The target is a flavodoxin from Bastillevirinae.

Target sequence: MTSKKKATMFVYSRKGNTAGILEPLDESYFEYIFQVDKNTIPAEVELAFNDSDVIFIGVPTYFPTYQNEPSYPAYLEVFEYVIKHLEGKTIVVFGSGRSEYALFCGAVDYLGDYLSVKNKVYKFKFEGFPKTSEQNYFKWMVEELLYAE

Starting minibinder sequence: MKKYKVAIVPRPGKVYAAIKRKEKGKKKNNPAFIYAILEGNELTVGVKRGNKSSSPRDKEDIELAIKLLKELEEYLEKKR

Predicted structure:
């Protein structure tokens, strides 16, 4: 029997839309869970990432209309060292955006494209608060990544 | 990335360090961490689970804090 892969859930979600995709998920899927805020310690995140085979990174897209890069919250920039140095991991970059922005879910594309050079990256995008069908599909993907060989 | 039990993350003007606490009982996920933040001459040491932070108080947490600070000291010596 294939053992469960170790995973970290790292999510920033000030408005709750990005975190909404997680509602049907059992916390036991993840060895580490970071609901990221200004007090999150980067060294803890690094320990968790190093101990994980699969890493989920939730980043919302808030404001870019004509810029090529999404706005990150200032404290997420503190973690760019830890996140941008990830290698050899399976990574899911996910997040909510708005279709009226010039770059729908631009934060997901920016970070996912950056990480794809040295990692296996999946992207998961949705608009506003996720629909039940999107939540269920995300759950299926989590289970496939954590339990399949 | 290392197989170390301690992580040290240097940033401009700060050094963050952490070590995972072993959880008693059958809890297997979302552990607490002992952490240290060195900023200038100020050193903060705490125990953190989720968004809750406190000081290390019991013997095991204090022993982990000492181990963490020894690793941080070694890191700083190599930087000089």
């Amino acid at each position: 029997m294939t053992s469960k892969k170790k995973a970290t859930m790292f999510v920033y979600s000030r408005k709750g839309n990005t975190a909404g995709i997680l509602e049907p998920l059992d916390e036991s899927y993840f060895e580490y869970i970071f609901q990221v805020d200004k007090n999150t310690i980067p060294a803890e995140v690094e320990l968790a990432f190093n101990d994980s085979d699969v890493i989920f990174i939730g980043v919302p897209t808030y404001f870019p209309t004509y810029q090529n890069e999404p706005s990150y919250p200032a404290y997420l920039e503190v973690f760019e060292y830890v996140i941008k140095h990830l290698e050899g991991k399976t990574i899911v970059v996910f997040g909510s955006g708005r279709s009226e922005y010039a770059l729908f879910c631009g934060a997901v594309d920016y970070l996912g494209d950056y990480l794809s050079v040295k990692n296996k990256v999946y992207k998961f995008k949705f608009e506003g608060f996720p629909k039940t069908s999107e939540q269920n599909y995300f759950k299926w993907m989590v289970e496939e990544l954590l339990y399949a060989e | 990335m290392k197989k170390y039990k301690v992580a040290i993350v240097p940033r401009p003007g700060k050094v963050y360090a952490a070590i995972k606490r072993k959880e008693k009982g059958k809890k297997k996920n979302n552990p607490a961490f002992i952490y240290a933040i060195l900023e200038g001459n100020e050193l903060t040491v705490g125990v953190k689970r989720g968004n809750k932070s406190s000081s290390p108080r019991d013997k095991e947490d204090i022993e982990l804090a000492i181990k963490l600070l020894k690793e941080l000291e070694e890191y700083l010596e190599k930087k000089r």

All structures and binding outcomes described here are computed predictions, not measurements.

Variant 1 introduces Met1Tyr + Ala17Gly + Asn30Met into the starting binder, the initial baseline. Met1 has no persistent target contact, Ala17 grazes target Ala43, and the loop residue Asn30 hydrogen-bonds to the backbone of target Glu31 and Ile33. These substitutions are predicted to weaken binding greatly. Met30 holds neither bond, and neighboring Asn29 loses its contacts with target Phe30 and Glu31. A loosened loop is a plausible cause, although glycine at 17 could also destabilize its strand.

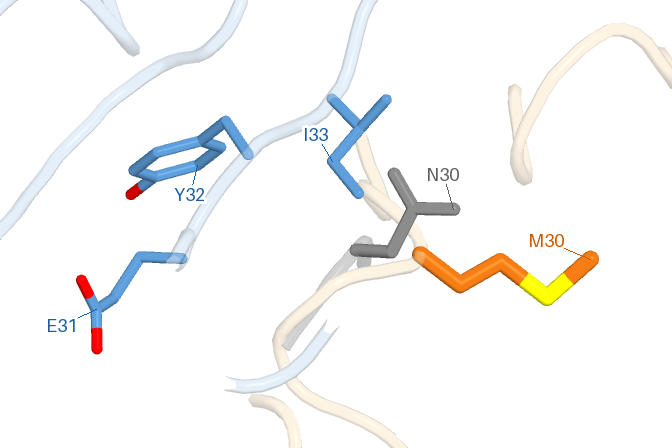
Asn30Met is shown near target Glu31, Tyr32 and Ile33, with the old side chain in gray, the new one in orange and target residues in blue. Only one of the repeated predictions is pictured each time, with dashes for its possible hydrogen bonds; only those that persist from model to model count as bonds in the text.

Variant 2 is Phe33Leu, in the third strand, where the phenyl ring lies against target Tyr32, Glu44 and Leu47. The binder bearing it is expected to engage the target less tightly than the baseline does. Leu33 reaches only Glu44, and binder Lys20 also stops resting on target Tyr32. Leucine is probably too small to span this largely hydrophobic patch.

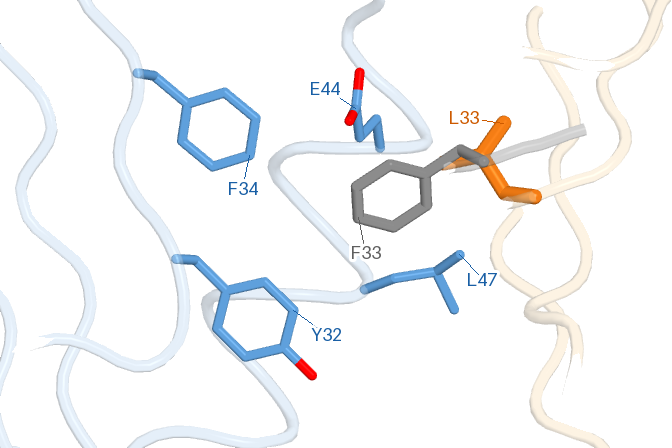
Phe33Leu is shown with target Tyr32, Phe34, Glu44 and Leu47.

Variant 3, Ala7Val, alters a first-strand residue nestled against target Ala43, Glu46 and Leu47. Its predicted effect is to reduce binding. Val7 keeps the same partners, while binder Ile37 loses target Ile41. The extra bulk may keep the sheet from seating closely on the target helix.

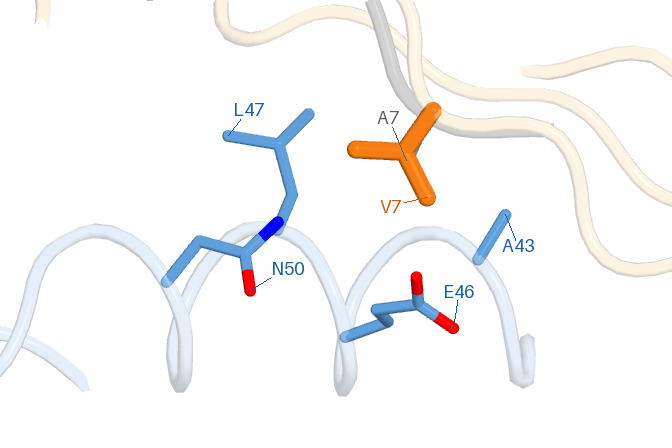
Ala7Val is shown with target Ala43, Glu46, Leu47 and Asn50.

Variant 4 is Arg11Gln, at a first-strand position that only brushes target Glu77, Val78 and Tyr81. Versus the baseline, it is predicted to bind far worse. Gln11 gains a hydrogen bond to the backbone of target Val78, but binder Lys20, Asn29 and Ile37 each lose a packing contact. Removing a positive charge near acidic Glu77 may be costly, even though the arginine's direct contacts are faint.

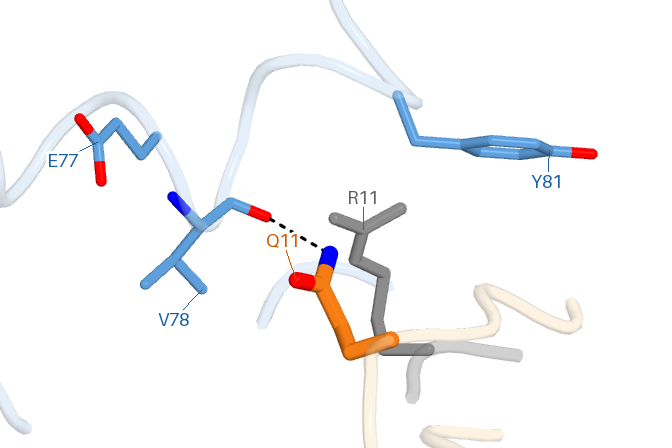
Arg11Gln is shown with target Glu77, Val78 and Tyr81.

Variant 5 combines Lys2Gln + Tyr16Trp + Lys48Glu. Lys2 has no lasting target contact, and Tyr16, in the second strand, covers target Ile41 and Pro42. Lys48, in the fourth, hydrogen-bonds to the backbone of target Asn39 and leans on Ile41 and Glu44. The combination is predicted to be on par with the baseline and is not retained. Trp16 contacts target Pro42 and Val78, while Glu48 puts a like charge beside target Glu44. Either both changes are tolerated, or the larger ring offsets the repulsion.

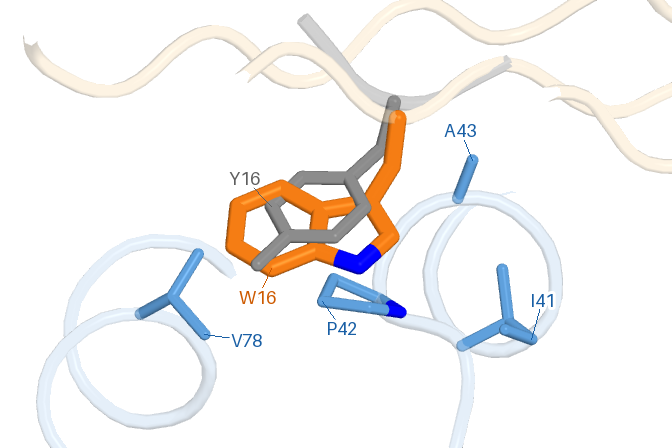
Tyr16Trp is shown with target Ile41, Pro42, Ala43 and Val78.

Variant 6 carries Ala7Gln + Lys20Phe + Ile37Met. Ala7 sits against target Ala43, Glu46 and Leu47, Lys20 lies along target Tyr32 and hydrogen-bonds to it, and Ile37 touches target Ile41. When introduced together, the substitutions impair predicted binding. The binder shifts position: Gln7 reaches target Leu47 and Asn50, Phe20 contacts target Tyr32, Glu44, Leu47 and Ala48, and Met37 disengages. Binder Val9 and Tyr16 both lose target Pro42, suggesting that the larger side chains gain local contacts at the expense of the overall fit.

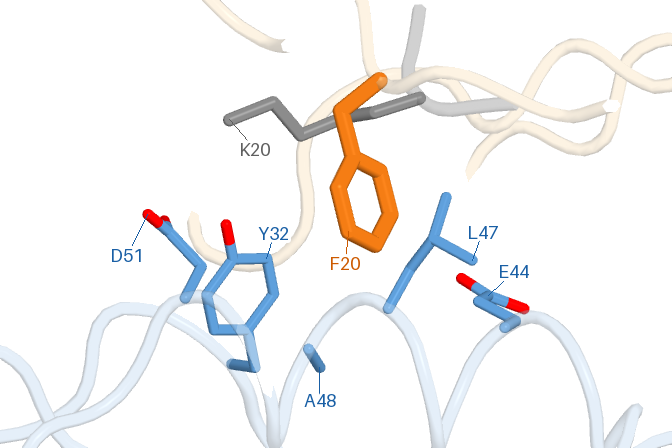
Lys20Phe is shown with target Tyr32, Glu44, Leu47, Ala48 and Asp51.

Variant 7, Tyr4Val, changes a loop residue with no consistent target contact. In the model, this substitution weakens binding. Val4 is equally uninvolved. Binder Arg11 gains a salt bridge to target Glu77 and Pro12 meets target Tyr81, while Ala18, Asn29 and Ile37 each lose a contact. The cause is unclear, though Tyr4 may support the binder's own fold.

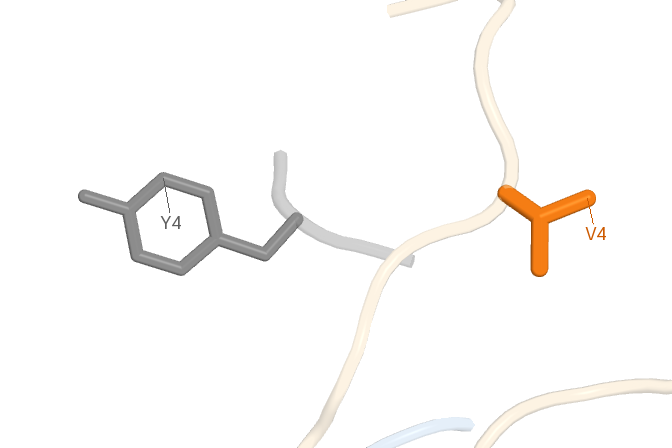
Tyr4Val is shown with the earlier binder laid onto the new pose and no target residue close enough to draw.

Variant 8 is Val9Ile + Tyr16Val + Phe33Val. Val9, in the first strand, fits among target Pro42, Ala43, Glu46, Tyr81 and Val82. Tyr16 covers target Ile41 and Pro42, and Phe33 spans target Tyr32, Glu44 and Leu47. This binder is predicted to engage the target much less tightly than the baseline does. Ile9 keeps its partners, but Val16 scarcely reaches the target and Val33 retains only Glu44. The loss of both aromatic rings is the likeliest explanation, consistent with Phe33Leu.

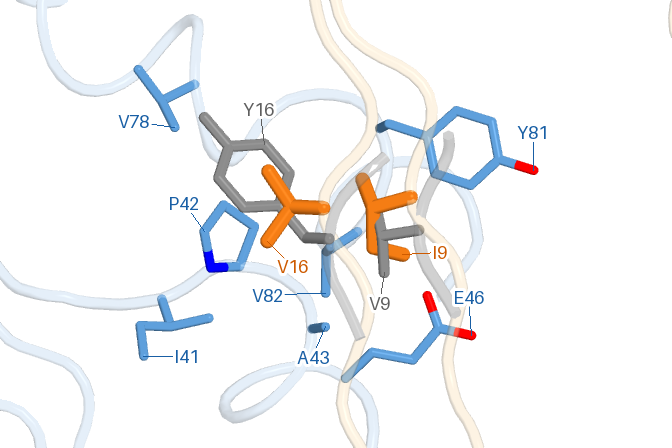
Val9Ile and Tyr16Val are shown with target Ile41, Pro42, Ala43, Glu46, Val78, Tyr81 and Val82.

Variant 9 brings together Ala7Leu + Asn30Ser + Phe33Leu. Ala7 and Phe33 both contact the target helix around Leu47, and Asn30 bonds to the backbone of target Glu31 and Ile33. The computed effect is a sharp reduction in binding. No reliable bound arrangement emerges, so new contacts cannot be assigned. Phe33Leu and a larger residue at 7 are each unfavorable alone, and their costs may compound here.

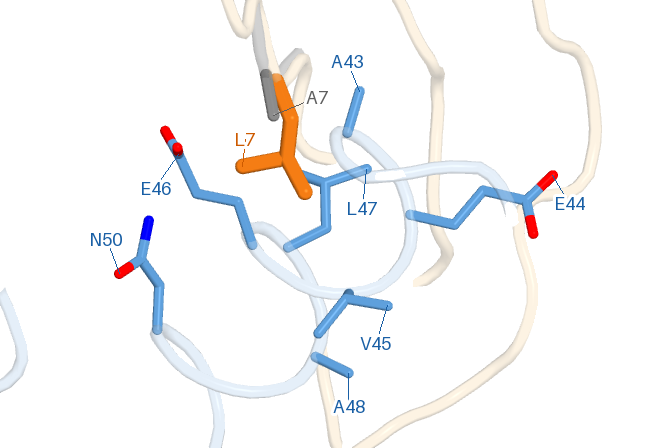
Ala7Leu is shown with the variant laid onto the earlier design's pose, near target Ala43, Glu46, Leu47 and Asn50.

Variant 10 is Lys5Leu + Tyr16Phe + Lys48Ala. Lys5 skims target Leu47, Tyr16 rests on target Ile41 and Pro42, and Lys48 contacts target Asn39, Ile41 and Glu44. Relative to the baseline, predicted binding is far worse. The binder cannot be placed with confidence. Alanine presumably cannot supply the reach of Lys48, but the contributions of the three substitutions cannot be separated.

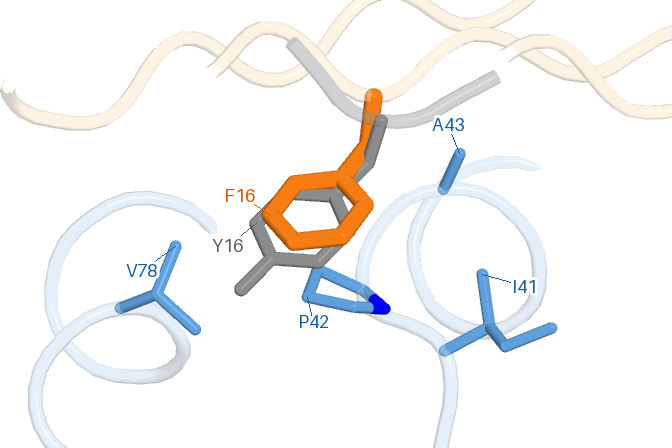
Tyr16Phe is shown with target Ile41, Pro42, Ala43 and Val78.

Variant 11, Asn29Thr, changes a loop residue that hydrogen-bonds to the backbone of target Glu27 and Phe30 and touches Glu31. It is likely on par with the baseline in predicted binding and is not carried forward. Thr29 preserves both bonds and touches target Ile33 in place of Glu31. Its hydroxyl apparently serves as well as the asparagine amide.

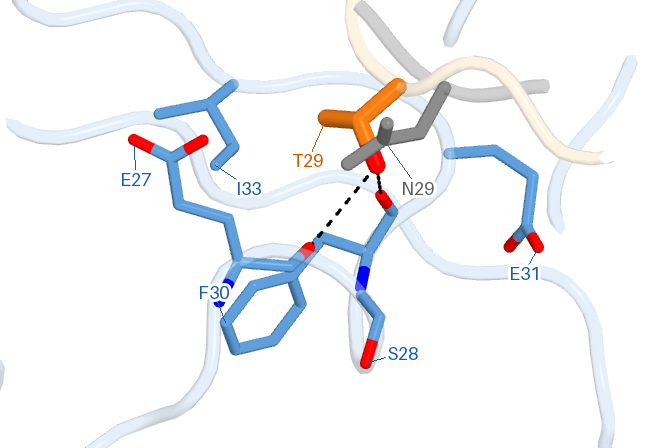
Asn29Thr is shown with target Glu27, Ser28, Phe30, Glu31 and Ile33.

Variant 12 combines Lys5Ser + Tyr35Asn + Lys48Leu. Lys5 lightly touches target Leu47, while Tyr35, in the third strand, and Lys48 both lie against target Ile41. Lys48 also contacts target Asn39 and Glu44. Introducing these substitutions severely impairs modelled binding. Asn35 hydrogen-bonds to target Glu44, but neither it nor Leu48 covers Ile41, and binder Asn29 loses its bonds to the target backbone. A new polar contact probably cannot repay the uncovering of this hydrophobic side chain.

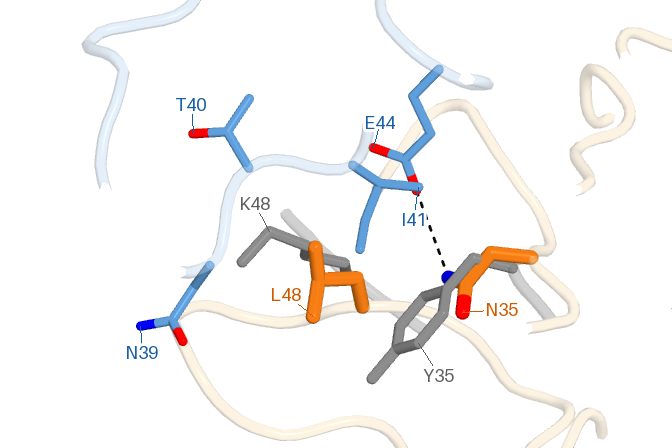
Lys48Leu and Tyr35Asn are shown with target Asn39, Thr40, Ile41 and Glu44.

Variant 13 is Ile19Val, at a second-strand position in marginal contact with target Leu47. The substitution is predicted to strengthen binding, and this variant becomes the baseline. Val19 touches Leu47 just as lightly, so the contacts do not explain the gain. A slightly smaller side chain that still favors strands may suit the binder's internal packing.

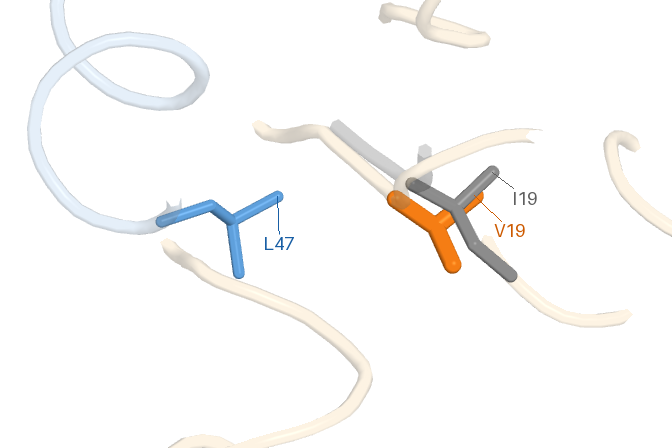
Ile19Val is shown with target Leu47.

Variant 14 adds Ser54Thr + Lys78Glu + Lys79Gln to the new baseline. Ser54 is in the fifth strand and the lysines are in the helix, all without sustained target contact. This binder is expected to engage the target about as tightly as the baseline does, and the substitutions are dropped. The new residues also stay clear of the target, which probably explains why even a charge reversal matters little.

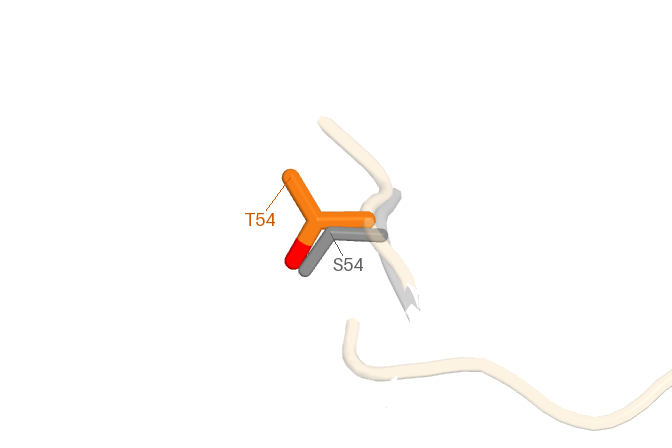
Ser54Thr is shown with no target residue close enough to draw.

Variant 15 is Pro31Met + Phe33Met + Asn51Asp. Pro31, in the loop, and Phe33 both rest against target Tyr32, and the loop residue Asn51 grazes target Gln35 and Asp37. Their replacement greatly reduces predicted binding. The model finds no dependable placement for the binder. Flexible methionines may fit Tyr32 less well than two rigid rings, and Asp51 may repel target Asp37, but no single cause is isolated.

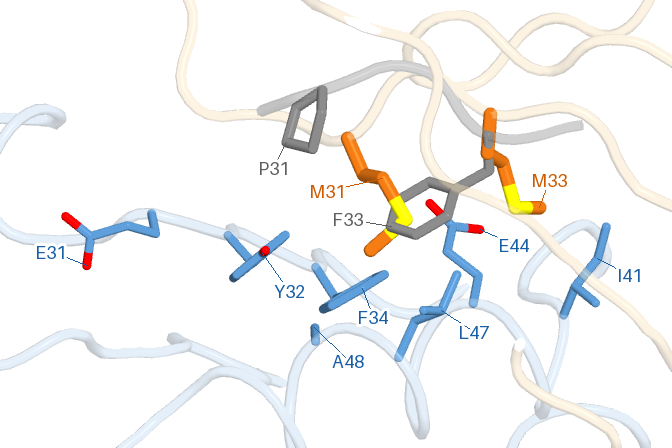
Phe33Met and Pro31Met are shown with target Glu31, Tyr32, Phe34, Glu44 and Leu47.

Variant 16 carries Asn29Gly + Asn30His + Lys67His. In the baseline, Asn29 bonds to the backbone of target Glu27 and touches Glu31, Asn30 bonds to the backbone of target Glu31 and Ile33, and Lys67, in the helix, makes no regular contact. Versus the baseline, the variant is predicted to bind better, and it becomes the new baseline. Gly29 forms backbone-to-backbone hydrogen bonds with target Phe30, Glu31 and Ile33. His30 hydrogen-bonds to target Glu27 and lies against Ile33, while His67 remains outside the interface.

Binder Lys28 now touches target Ser28 and forms a salt bridge with Glu31, though it also approaches the like charge of target Lys4. Binder Lys20 loses a salt bridge to target Asp51. Glycine's backbone freedom may let the loop pair more closely with the target, but the gain belongs to the substitutions as a set.

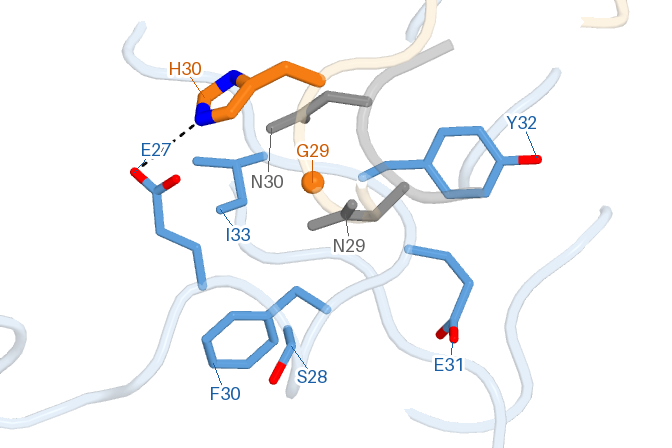
Asn29Gly and Asn30His are shown with target Glu27, Ser28, Phe30, Glu31, Tyr32 and Ile33.

Variant 17 applies Ser54Thr alone, again at a position without stable target contact. Predicted binding is roughly level with the baseline, which is kept. Thr54 does not engage the target either, so its added methyl group appears inconsequential.

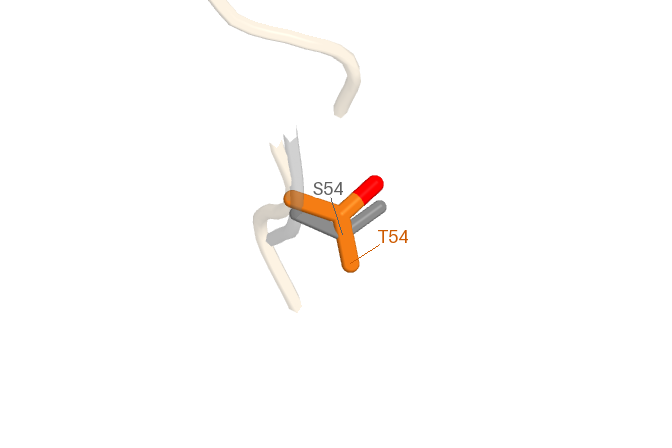
Ser54Thr is shown without target residues, as none lies close enough to draw.

Variant 18 is Tyr16Val + Lys28Tyr + Ile37Tyr. Tyr16 now contacts target Ile41 and Pro42 and hydrogen-bonds to Glu77, Lys28 pairs with target Glu31, and Ile37 touches target Ile41. When introduced into this binder, the substitutions are predicted to impair binding heavily, and they are not kept. No well-defined complex is obtained. Losing the ring at 16 and the charge at 28 could each contribute, as could crowding at 37.

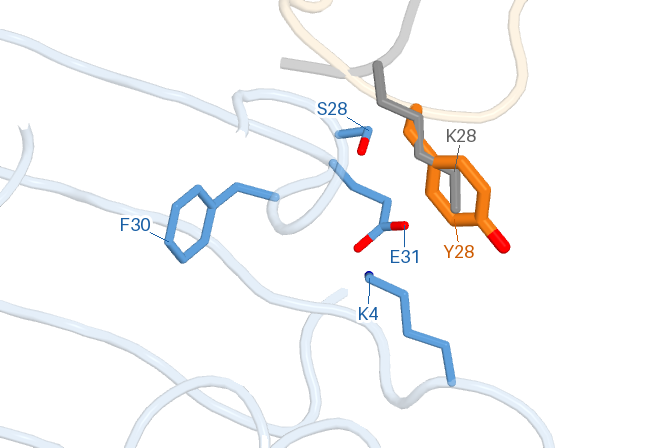
Lys28Tyr is shown with target Lys4, Ser28, Phe30 and Glu31.

The best design overall is variant 16, which carries Ile19Val + Asn29Gly + Asn30His + Lys67His relative to the start. It is predicted to bind better than the starting design, with a confidently modelled interface.

Final sequence: MKKYKVAIVPRPGKVYAAVKRKEKGKKKGHPAFIYAILEGNELTVGVKRGNKSSSPRDKEDIELAIHLLKELEEYLEKKR

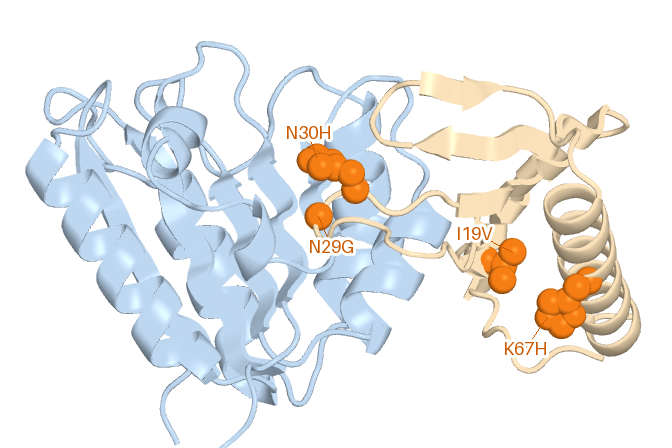
The final complex is shown with the target in pale blue, the binder in pale orange and the side chains that differ from the start as orange spheres.

The predictions favor a binder sheet fitted closely over target residues Ile41 to Leu47. Small side chains suit the closest approach, with alanine at binder positions 7 and 18 and valine at 9. Around them, the predictions favor an aromatic ring at 16 over target Pro42, and phenylalanine at 33 spanning target Tyr32, Glu44 and Leu47. Binder Pro31 and Lys20 also contact Tyr32, while Tyr35 and Ile37 cover target Ile41, although these four are varied only in combinations. Valine is preferred to isoleucine at 19.

At the edges, the predictions favor a loop that hydrogen-bonds to the target backbone from Phe30 to Ile33, best achieved here with Gly29 and His30. Basic binder residues complement the acidic surface: Arg11 pairs with target Glu77, Lys28 with Glu31 and Lys48 with Glu44. Only Arg11 is tested alone, and glutamate at 48 is tolerated in a variant that also carries Trp16.

The changes to avoid, according to the predictions, are added bulk at 7, aliphatic replacements at 16 or 33, loss of the arginine at 11, and combinations that uncover target Ile41. Binder positions 54, 78 and 79 accept the substitutions tried, but Tyr4Val shows that a residue without target contacts can still affect predicted binding.